The target is a Rieske 2Fe-2S domain-containing protein: MSTDLSPGQGAGQGAGQGTGQGAGLHHLGPLDQVPVGEGRAFGVAGEQIAVFRLRDGSLRAVSAICPHKGGPIADGTIDQAVVMCPLHQHAFELDTGCSTTGAGPLRSYPVFADGNRNIVLQLP

The starting binder is a nanobody, numbered sequentially along its chain: QVQLVESGGGLVQPRGSLRLSCAASGFTSKNYTISWYRQAPGKEREMVSTIEIRFGMKNYSDSVKGRFTISRDNAKNTVYLHMNSLKPEDTAVYYCNALKGDDQPWGQGTQVTVSS

A model of the two together, with the target as the first chain:
């Protein structure tokens, strides 16, 4: 399925898979890769990104590497608002990446499932 | 509950334009996606375009990219599909539907006919 992306940019620069005029959209494959209530890590244009699927069916994407000691965010426990890193239990808001426990923030990224149930992620 | 009603279809000449509307009601948050689909006679229903409401992200099938534009009017809770440079192969019944965890019933759709 095609996206609203314009082709043309090389790998490794700026906002990901390149369009000539906008932020890059990246197709990560079927939604079913991410079970409801869980997260999965994806390597996207050199970034490690955790995609979570919430109980209401919506998706969230944040950095997969905890800024404190590098814990695996994708394996973290979630509710509708927060992910807790399994290594030292630092917590981060899924919408913003902001820490609620005093760690440095995660980056957050727009993400959605399209009408064909494929995951689409936007990198800056 | 959630309801989506399509309108705006009609008969149009090739290279003409048409705007379809998808009136939405019953959503309690911005955590949803509206997609337009179409089904031509004898063909399977296919996705045409998607708009994600929370961030405003948009996606198009290859067959319509560059010709169709999807947009939303938050004040009217309405999603539009602006169809330009229409071709006979765009003739189909067009449907809008929301992505949710369970199957959603399809509406009756709105017929678009691009004449020769």
């Amino acid at each position: 399925m095609s996206t609203d992306l314009s082709p043309g940019q090389g790998a490794g620069q700026g906002a990901g898979q390149g369009t000539g005029q906008g932020a890059g959209l990246h197709h990560l494959g079927p939604l079913d890769q991410v079970p409801v209530g869980e997260g999965r890590a994806f390597g996207v244009a050199g970034e490690q990104i955790a995609v979570f699927r919430l109980r209401d069916g919506s998706l969230r994407a944040v950095s997969a590497i905890c800024p404190h000691k590098g814990g695996p965010i994708a394996d973290g426990t979630i509710d509708q608002a927060v992910v807790m890193c399994p290594l030292h239990q630092h917590a981060f808001e899924l919408d913003t990446g902001c820490s609620t426990t005093g760690a440095g923030p995660l980056r957050s990224y727009p993400v959605f499932a399209d009408g064909n149930r494929n995951i689409v992620l936007q990198l800056p | 509950q959630v309801q989506l009603v399509e309108s705006g279809g009609g008969l149009v000449q090739p290279r003409g334009s048409l705007r379809l509307s998808c009136a939405a009601s019953g959503f309690t948050s911005k955590n949803y996606t509206i997609s337009w689909y179409r089904q031509a006679p004898g063909k399977e229903r296919e996705m045409v375009s998607t708009i994600e409401i929370r961030f405003g992200m948009k996606n198009y099938s290859d067959s319509v990219k560059g010709r169709f534009t999807i947009s939303r009017d938050n004040a009217k809770n309405t999603v539009y599909l602006h169809m330009n440079s229409l071709k006979p192969e765009d003739t189909a019944v067009y449907y809008c539907n929301a992505l949710k965890g369970d199957d959603q019933p399809w509406g009756q759709g709105t017929q678009v006919t691009v004449s020769s």

All structures here are computed, and each outcome is a prediction drawn from the modelled interface, not a measurement.

Q: Is predicted binding worse or better with T50Y/R54W/N59D?

A: Neither, so the starting design remains the incumbent. In the binder's CDR2, Y50 keeps threonine's contacts with target F112 and D114 and also reaches G115. W54 gives up arginine's salt bridge to target D95, but escapes the like charge of target R60. Position 59 stays marginal. As the pose shifts, binder N31 and K100 gain contacts while M57 loses some, so the changes may cancel.

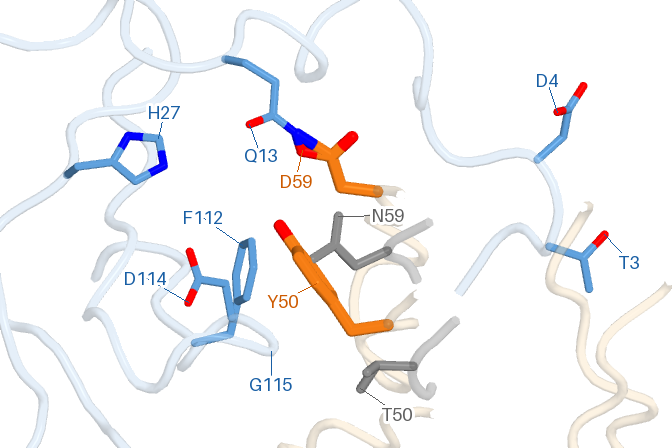
T50Y and N59D near target Q13, H27, F112, D114 and G115, with old side chains gray, new ones orange and target residues blue. Each close-up shows one of several predicted models, with close polar atoms joined by dashes; the text goes by what most predictions agree on, which may be fewer bonds.

Q: Could you say whether the binder is expected to attach better after T33S/T50P?

A: No, far less well, and no reliable pose emerges. T33 in CDR1 only grazes target A113, whereas T50 rests against target F112 and D114. Proline restricts the backbone and lacks an amide hydrogen, making it the likelier culprit, though neither replacement is tested alone.

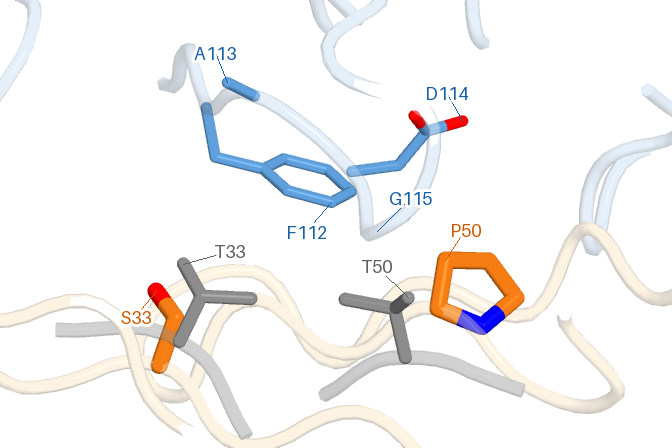
T50P and T33S laid onto the earlier pose, beside target F112 to G115.

Q: How does R54Y/L99F affect the computed favourability of binding?

A: It is essentially unaffected. In CDR3, the larger F99 keeps leucine's contact with target A113 and extends to target L31, a suitable hydrophobic partner. Y54 loses the salt bridge and finds no lasting substitute. The pose moves, but the incumbent stays.

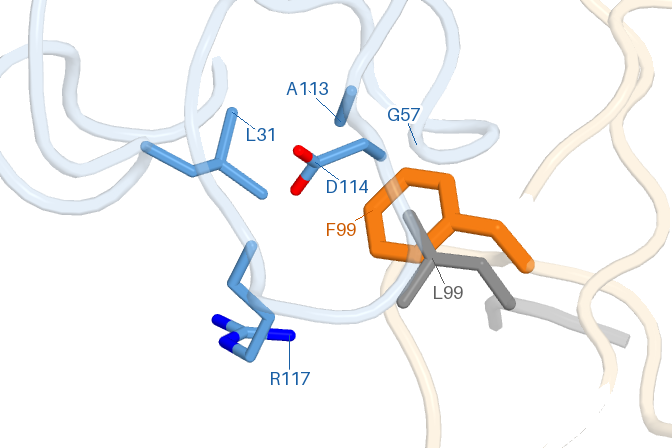
L99F among target L31, A113 and R117.

Q: Would the T33H/M57L/N59R variant be predicted to bind more weakly than the incumbent, or more strongly?

A: Much more weakly, most likely. In the incumbent, M57 of CDR2 lies against target P110, F112 and Q122, while T33 and N59 only brush the target. The bulkier histidine and arginine might crowd the interface, but the variant has no dependable placement in which to check this.

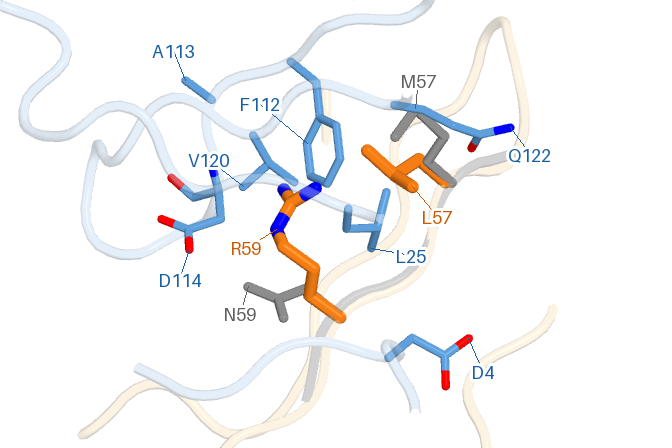
N59R and M57L laid onto the earlier pose, near target L25, F112, D114 and Q122.

Q: Does the modelled binder bind better with N31D/T50G/R54I?

A: No, far worse, and its position becomes uncertain. D31 puts a negative charge where asparagine touches target S58, G50 removes the side chain that meets target F112 and D114, and I54 cannot form the salt bridge. Any of these could contribute.

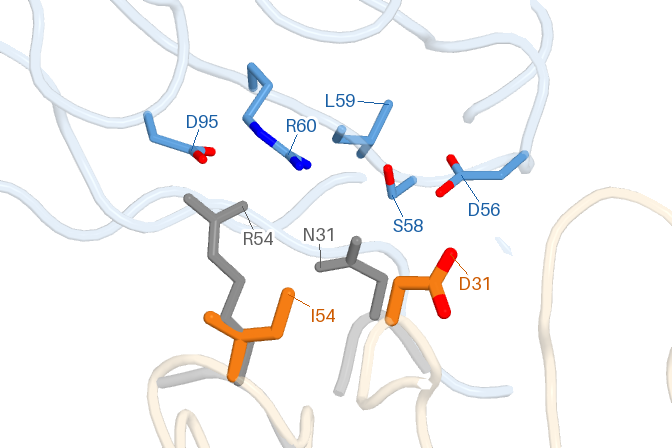
N31D and R54I laid onto the earlier pose, near target D56, S58, R60 and D95.

Q: Is predicted binding worse or better with R54H/N59G/L99A?

A: Much worse, with no convincing docked arrangement. Histidine is a poor substitute for arginine opposite target D95, glycine may loosen CDR2, and alanine shortens the side chain covering target A113. Losing that hydrophobic cover is a plausible cause, but the step does not isolate it.

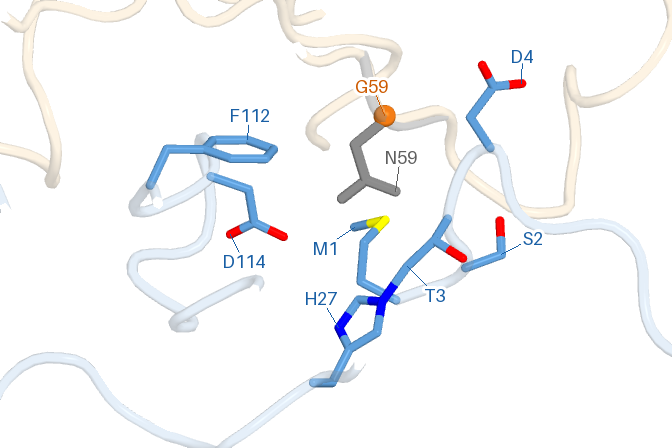
N59G laid onto the earlier pose, near target H27, F112 and D114.

Q: After F55M/M57Q, is the binder expected to attach better than before?

A: No, about as before, and the incumbent stands. In a shifted pose, M55 in CDR2 loses phenylalanine's contact with target P110. Q57 still lies against target P110 and F112, although it no longer meets Q122. This edge of the interface appears to tolerate some polarity.

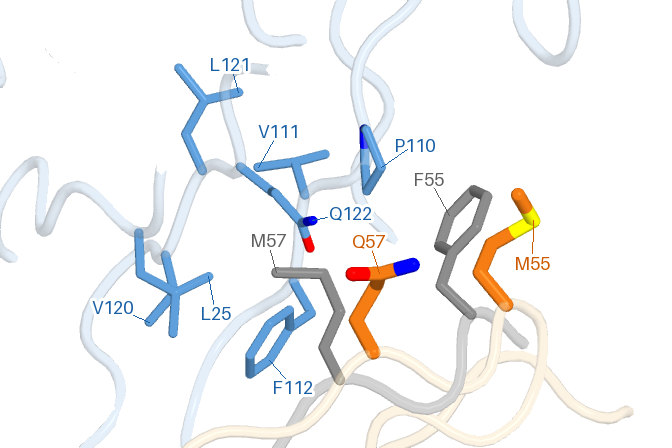
M57Q and F55M near target P110, F112 and Q122.

Q: How does R54L/L99F affect the computed favourability of binding?

A: It goes up, and this variant becomes the incumbent. The pose adjusts, and F99 now touches target L31 and R117 as well as A113. L54 sheds both the salt bridge and the nearby like charge, with no stable contact of its own. Only position 54 distinguishes this from R54Y/L99F, so leucine may help indirectly, by letting the aromatic ring at 99 settle differently.

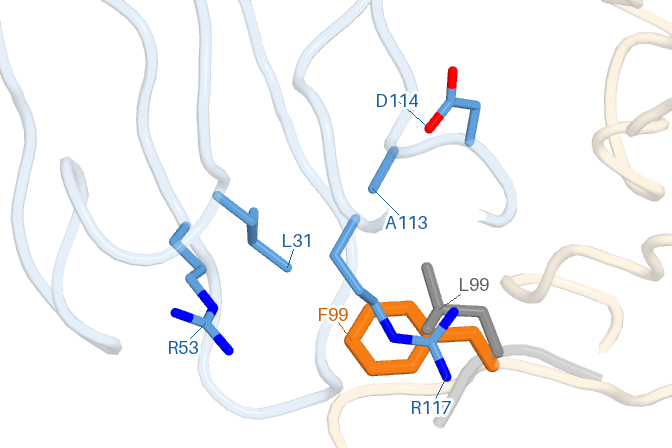
L99F beside target L31, A113 and R117.

Q: Would the N31Y/M57L variant be predicted to bind more weakly than the incumbent, or more strongly?

A: More strongly, most likely, and both replacements carry forward. In the incumbent, N31 hydrogen bonds to target D56 and touches S58. Y31 instead lies against target R60 and D95 and hydrogen bonds to D95, a site suited to a ring with a polar tip. L57 keeps target F112 and trades P110 for Q122. Binder F55 regains target P110, while F99 loses target R117. The tyrosine looks important, but the credit is shared.

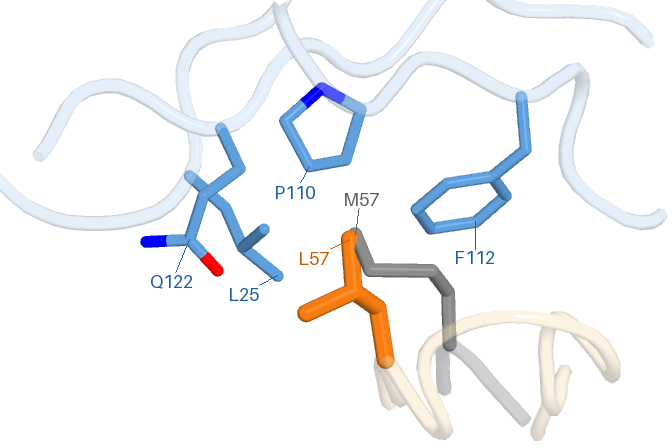
M57L near target L25, P110, F112 and Q122.

Q: Does the modelled binder bind better with T33S/L54R/D103E?

A: Yes, and all three join the incumbent. Where T33 leans on target F112, the smaller S33 hydrogen bonds to the backbone of target A113. The restored R54 again pairs with target D95, despite R60 nearby. Position 103 in CDR3 has no persistent contact before or after. The added polar links may explain the gain, and serine's success here strengthens the earlier suspicion of proline at 50.

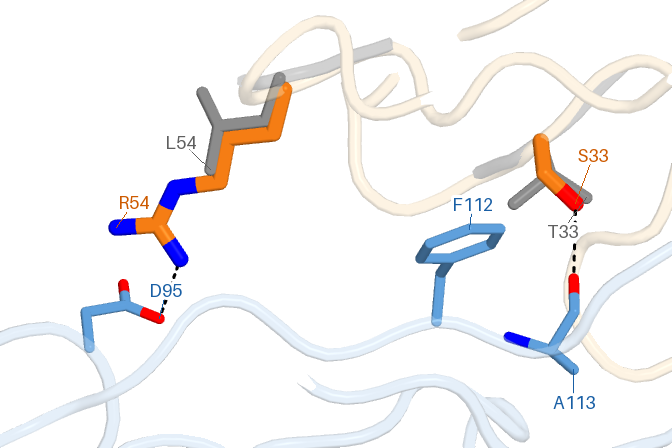
T33S and L54R with target D95, F112 and A113.

Q: Is predicted binding worse or better with I53L/K100R?

A: Neither, so the incumbent is kept. Position 53 in CDR2 stays clear of the target. In CDR3, K100 only skims target D56, while R100 settles against D56 and S58. The pose shifts, binder Y31 and R54 gain hydrogen bonds, and F99 reaches target R117 again. These contacts do not explain why nothing improves.

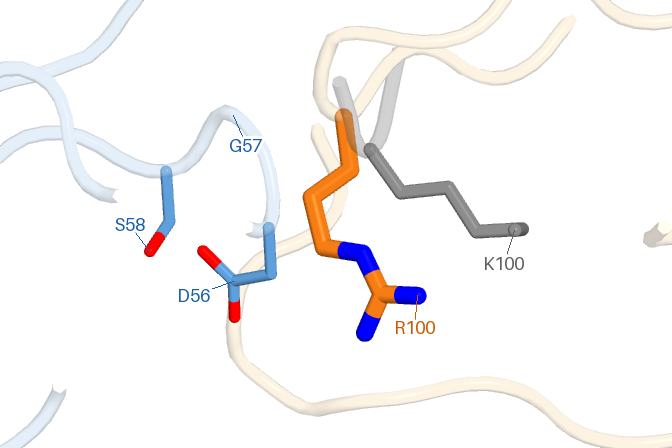
K100R beside target D56, G57 and S58.

Q: Could you say whether Y31H/S33K is expected to make the binder attach better?

A: No, it should attach far less well, and the model cannot place it reliably. Histidine lacks the reach of the tyrosine that spans target S58, R60 and D95. Lysine puts a long, charged chain where serine meets the backbone of target A113. Together with the T33H variant, this suggests that position 33 has little spare room.

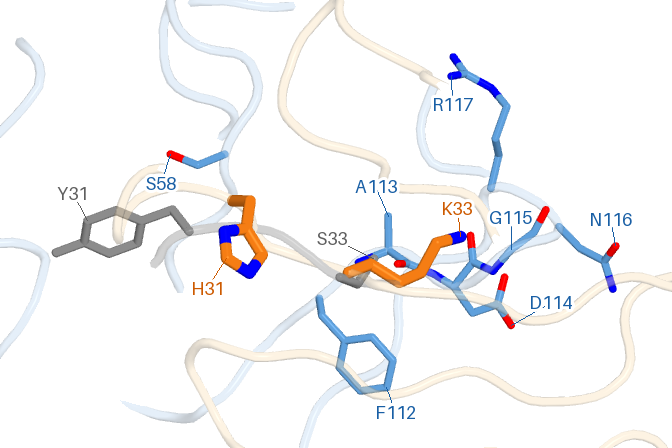
Y31H and S33K laid onto the earlier pose, near target S58 and F112 to R117.

Q: How does L57I/G101S affect the computed favourability of binding?

A: It falls sharply, leaving no trustworthy pose. L57 covers target P110, F112 and Q122, and isoleucine branches closer to the backbone than the methionine, glutamine and leucine tolerated there. G101 in CDR3 hardly meets target D56 and G57, but may permit a backbone turn that serine resists. Either explanation is possible.

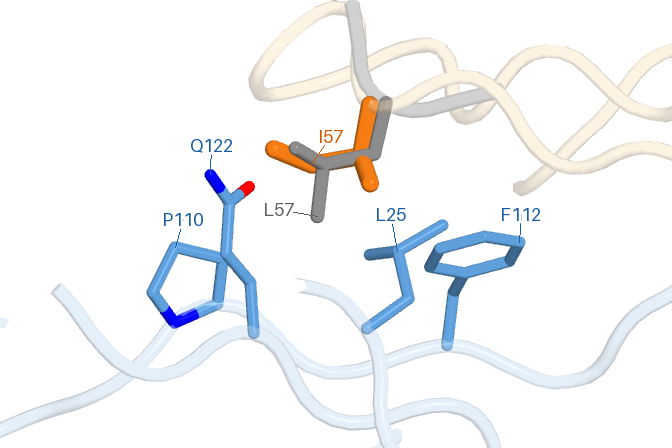
L57I near target L25, P110, F112 and Q122.

Q: Would the Y31F/N59Y/G101L variant be predicted to bind more weakly than the incumbent, or more strongly?

A: Much more weakly, most likely. F31 lacks the hydroxyl, and in the shifted pose it loses tyrosine's hold on target S58, R60 and D95. Y59 exchanges asparagine's hydrogen bond to target D114 for packing against Q21, F112 and D114. L101 presses on target D56 and G57, and binder Y32 reaches target S58. The extra packing apparently cannot offset lost hydrogen bonds or a strained loop.

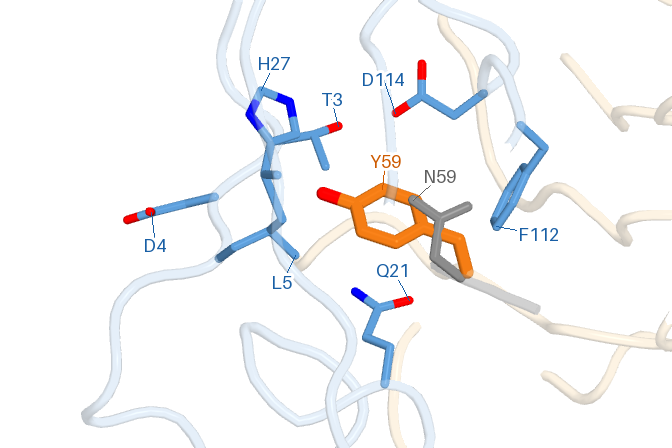
N59Y near target Q21, H27, F112 and D114, with the old binder laid onto the new pose.

Q: Does the modelled binder bind better with Y31L/G101T?

A: No, worse. Leucine at 31 keeps none of tyrosine's contacts, and T101 finds no regular partner. As the binder moves, its Y32 engages target D56 and S58, but its S33 loses the hydrogen bond to target A113. Every variant replacing Y31 or G101 fares worse, though always with other replacements present.

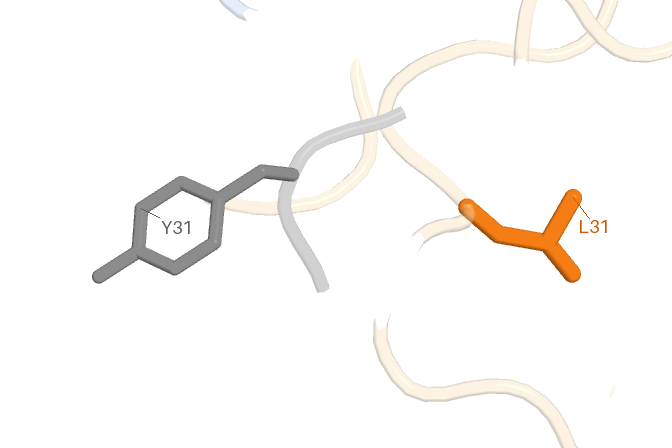
Y31L with the old binder laid onto the new pose, and no target residue close enough to draw.

Q: Is predicted binding worse or better with F55V/N59H?

A: Far worse, with no well-defined complex. Valine is smaller than the phenylalanine resting on target P110, and histidine displaces the asparagine that hydrogen bonds to target D114. Since the earlier F55M variant loses the P110 contact at no net cost, the likelier causes are the change at 59 or valine's effect on loop shape.

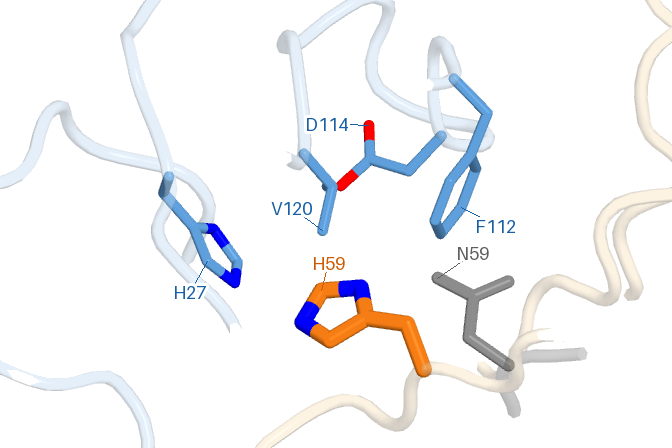
N59H near target H27, F112, D114 and V120.

The best design overall is the incumbent formed by T33S/L54R/D103E. It differs from the start by N31Y/T33S/M57L/L99F/D103E and is predicted to bind far better, with moderate confidence in the interface.

Its sequence is: QVQLVESGGGLVQPRGSLRLSCAASGFTSKYYSISWYRQAPGKEREMVSTIEIRFGLKNYSDSVKGRFTISRDNAKNTVYLHMNSLKPEDTAVYYCNAFKGDEQPWGQGTQVTVSS

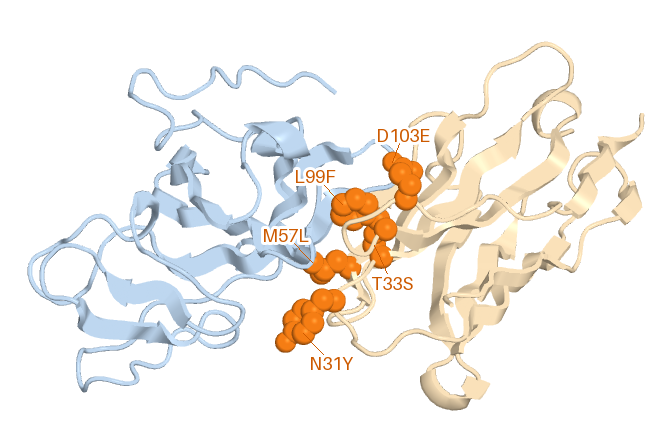
The final complex, with the target pale blue, the binder pale orange and side chains that differ from the start as orange spheres.

The predictions favor a binder that follows the target from P110 to N116, combining packing with hydrogen bonds to the backbone. Binder S33 bonds to the backbone of target A113, and S35, Y37 and T50 to that of G115. Binder M47 covers target D114 to N116, E52 meets F112, and N59 bonds to D114. Small polar side chains appear to suit 33 and 59.

Around this stretch, the models favor phenylalanine at binder 99 against target L31 and A113, with F55 and L57 over the target's P110, F112 and Q122 patch. At target R60 and D95 they favor tyrosine at 31, offering both a ring and a hydroxyl. Arginine at 54 can pair with D95, but is not essential.

They disfavor variants with bulk at 33, proline or glycine at 50, valine at 55, isoleucine at 57, alanine at 99, or the loss of Y31 or G101. These warnings are inferences from combined replacements, and added contacts alone do not ensure better predicted binding.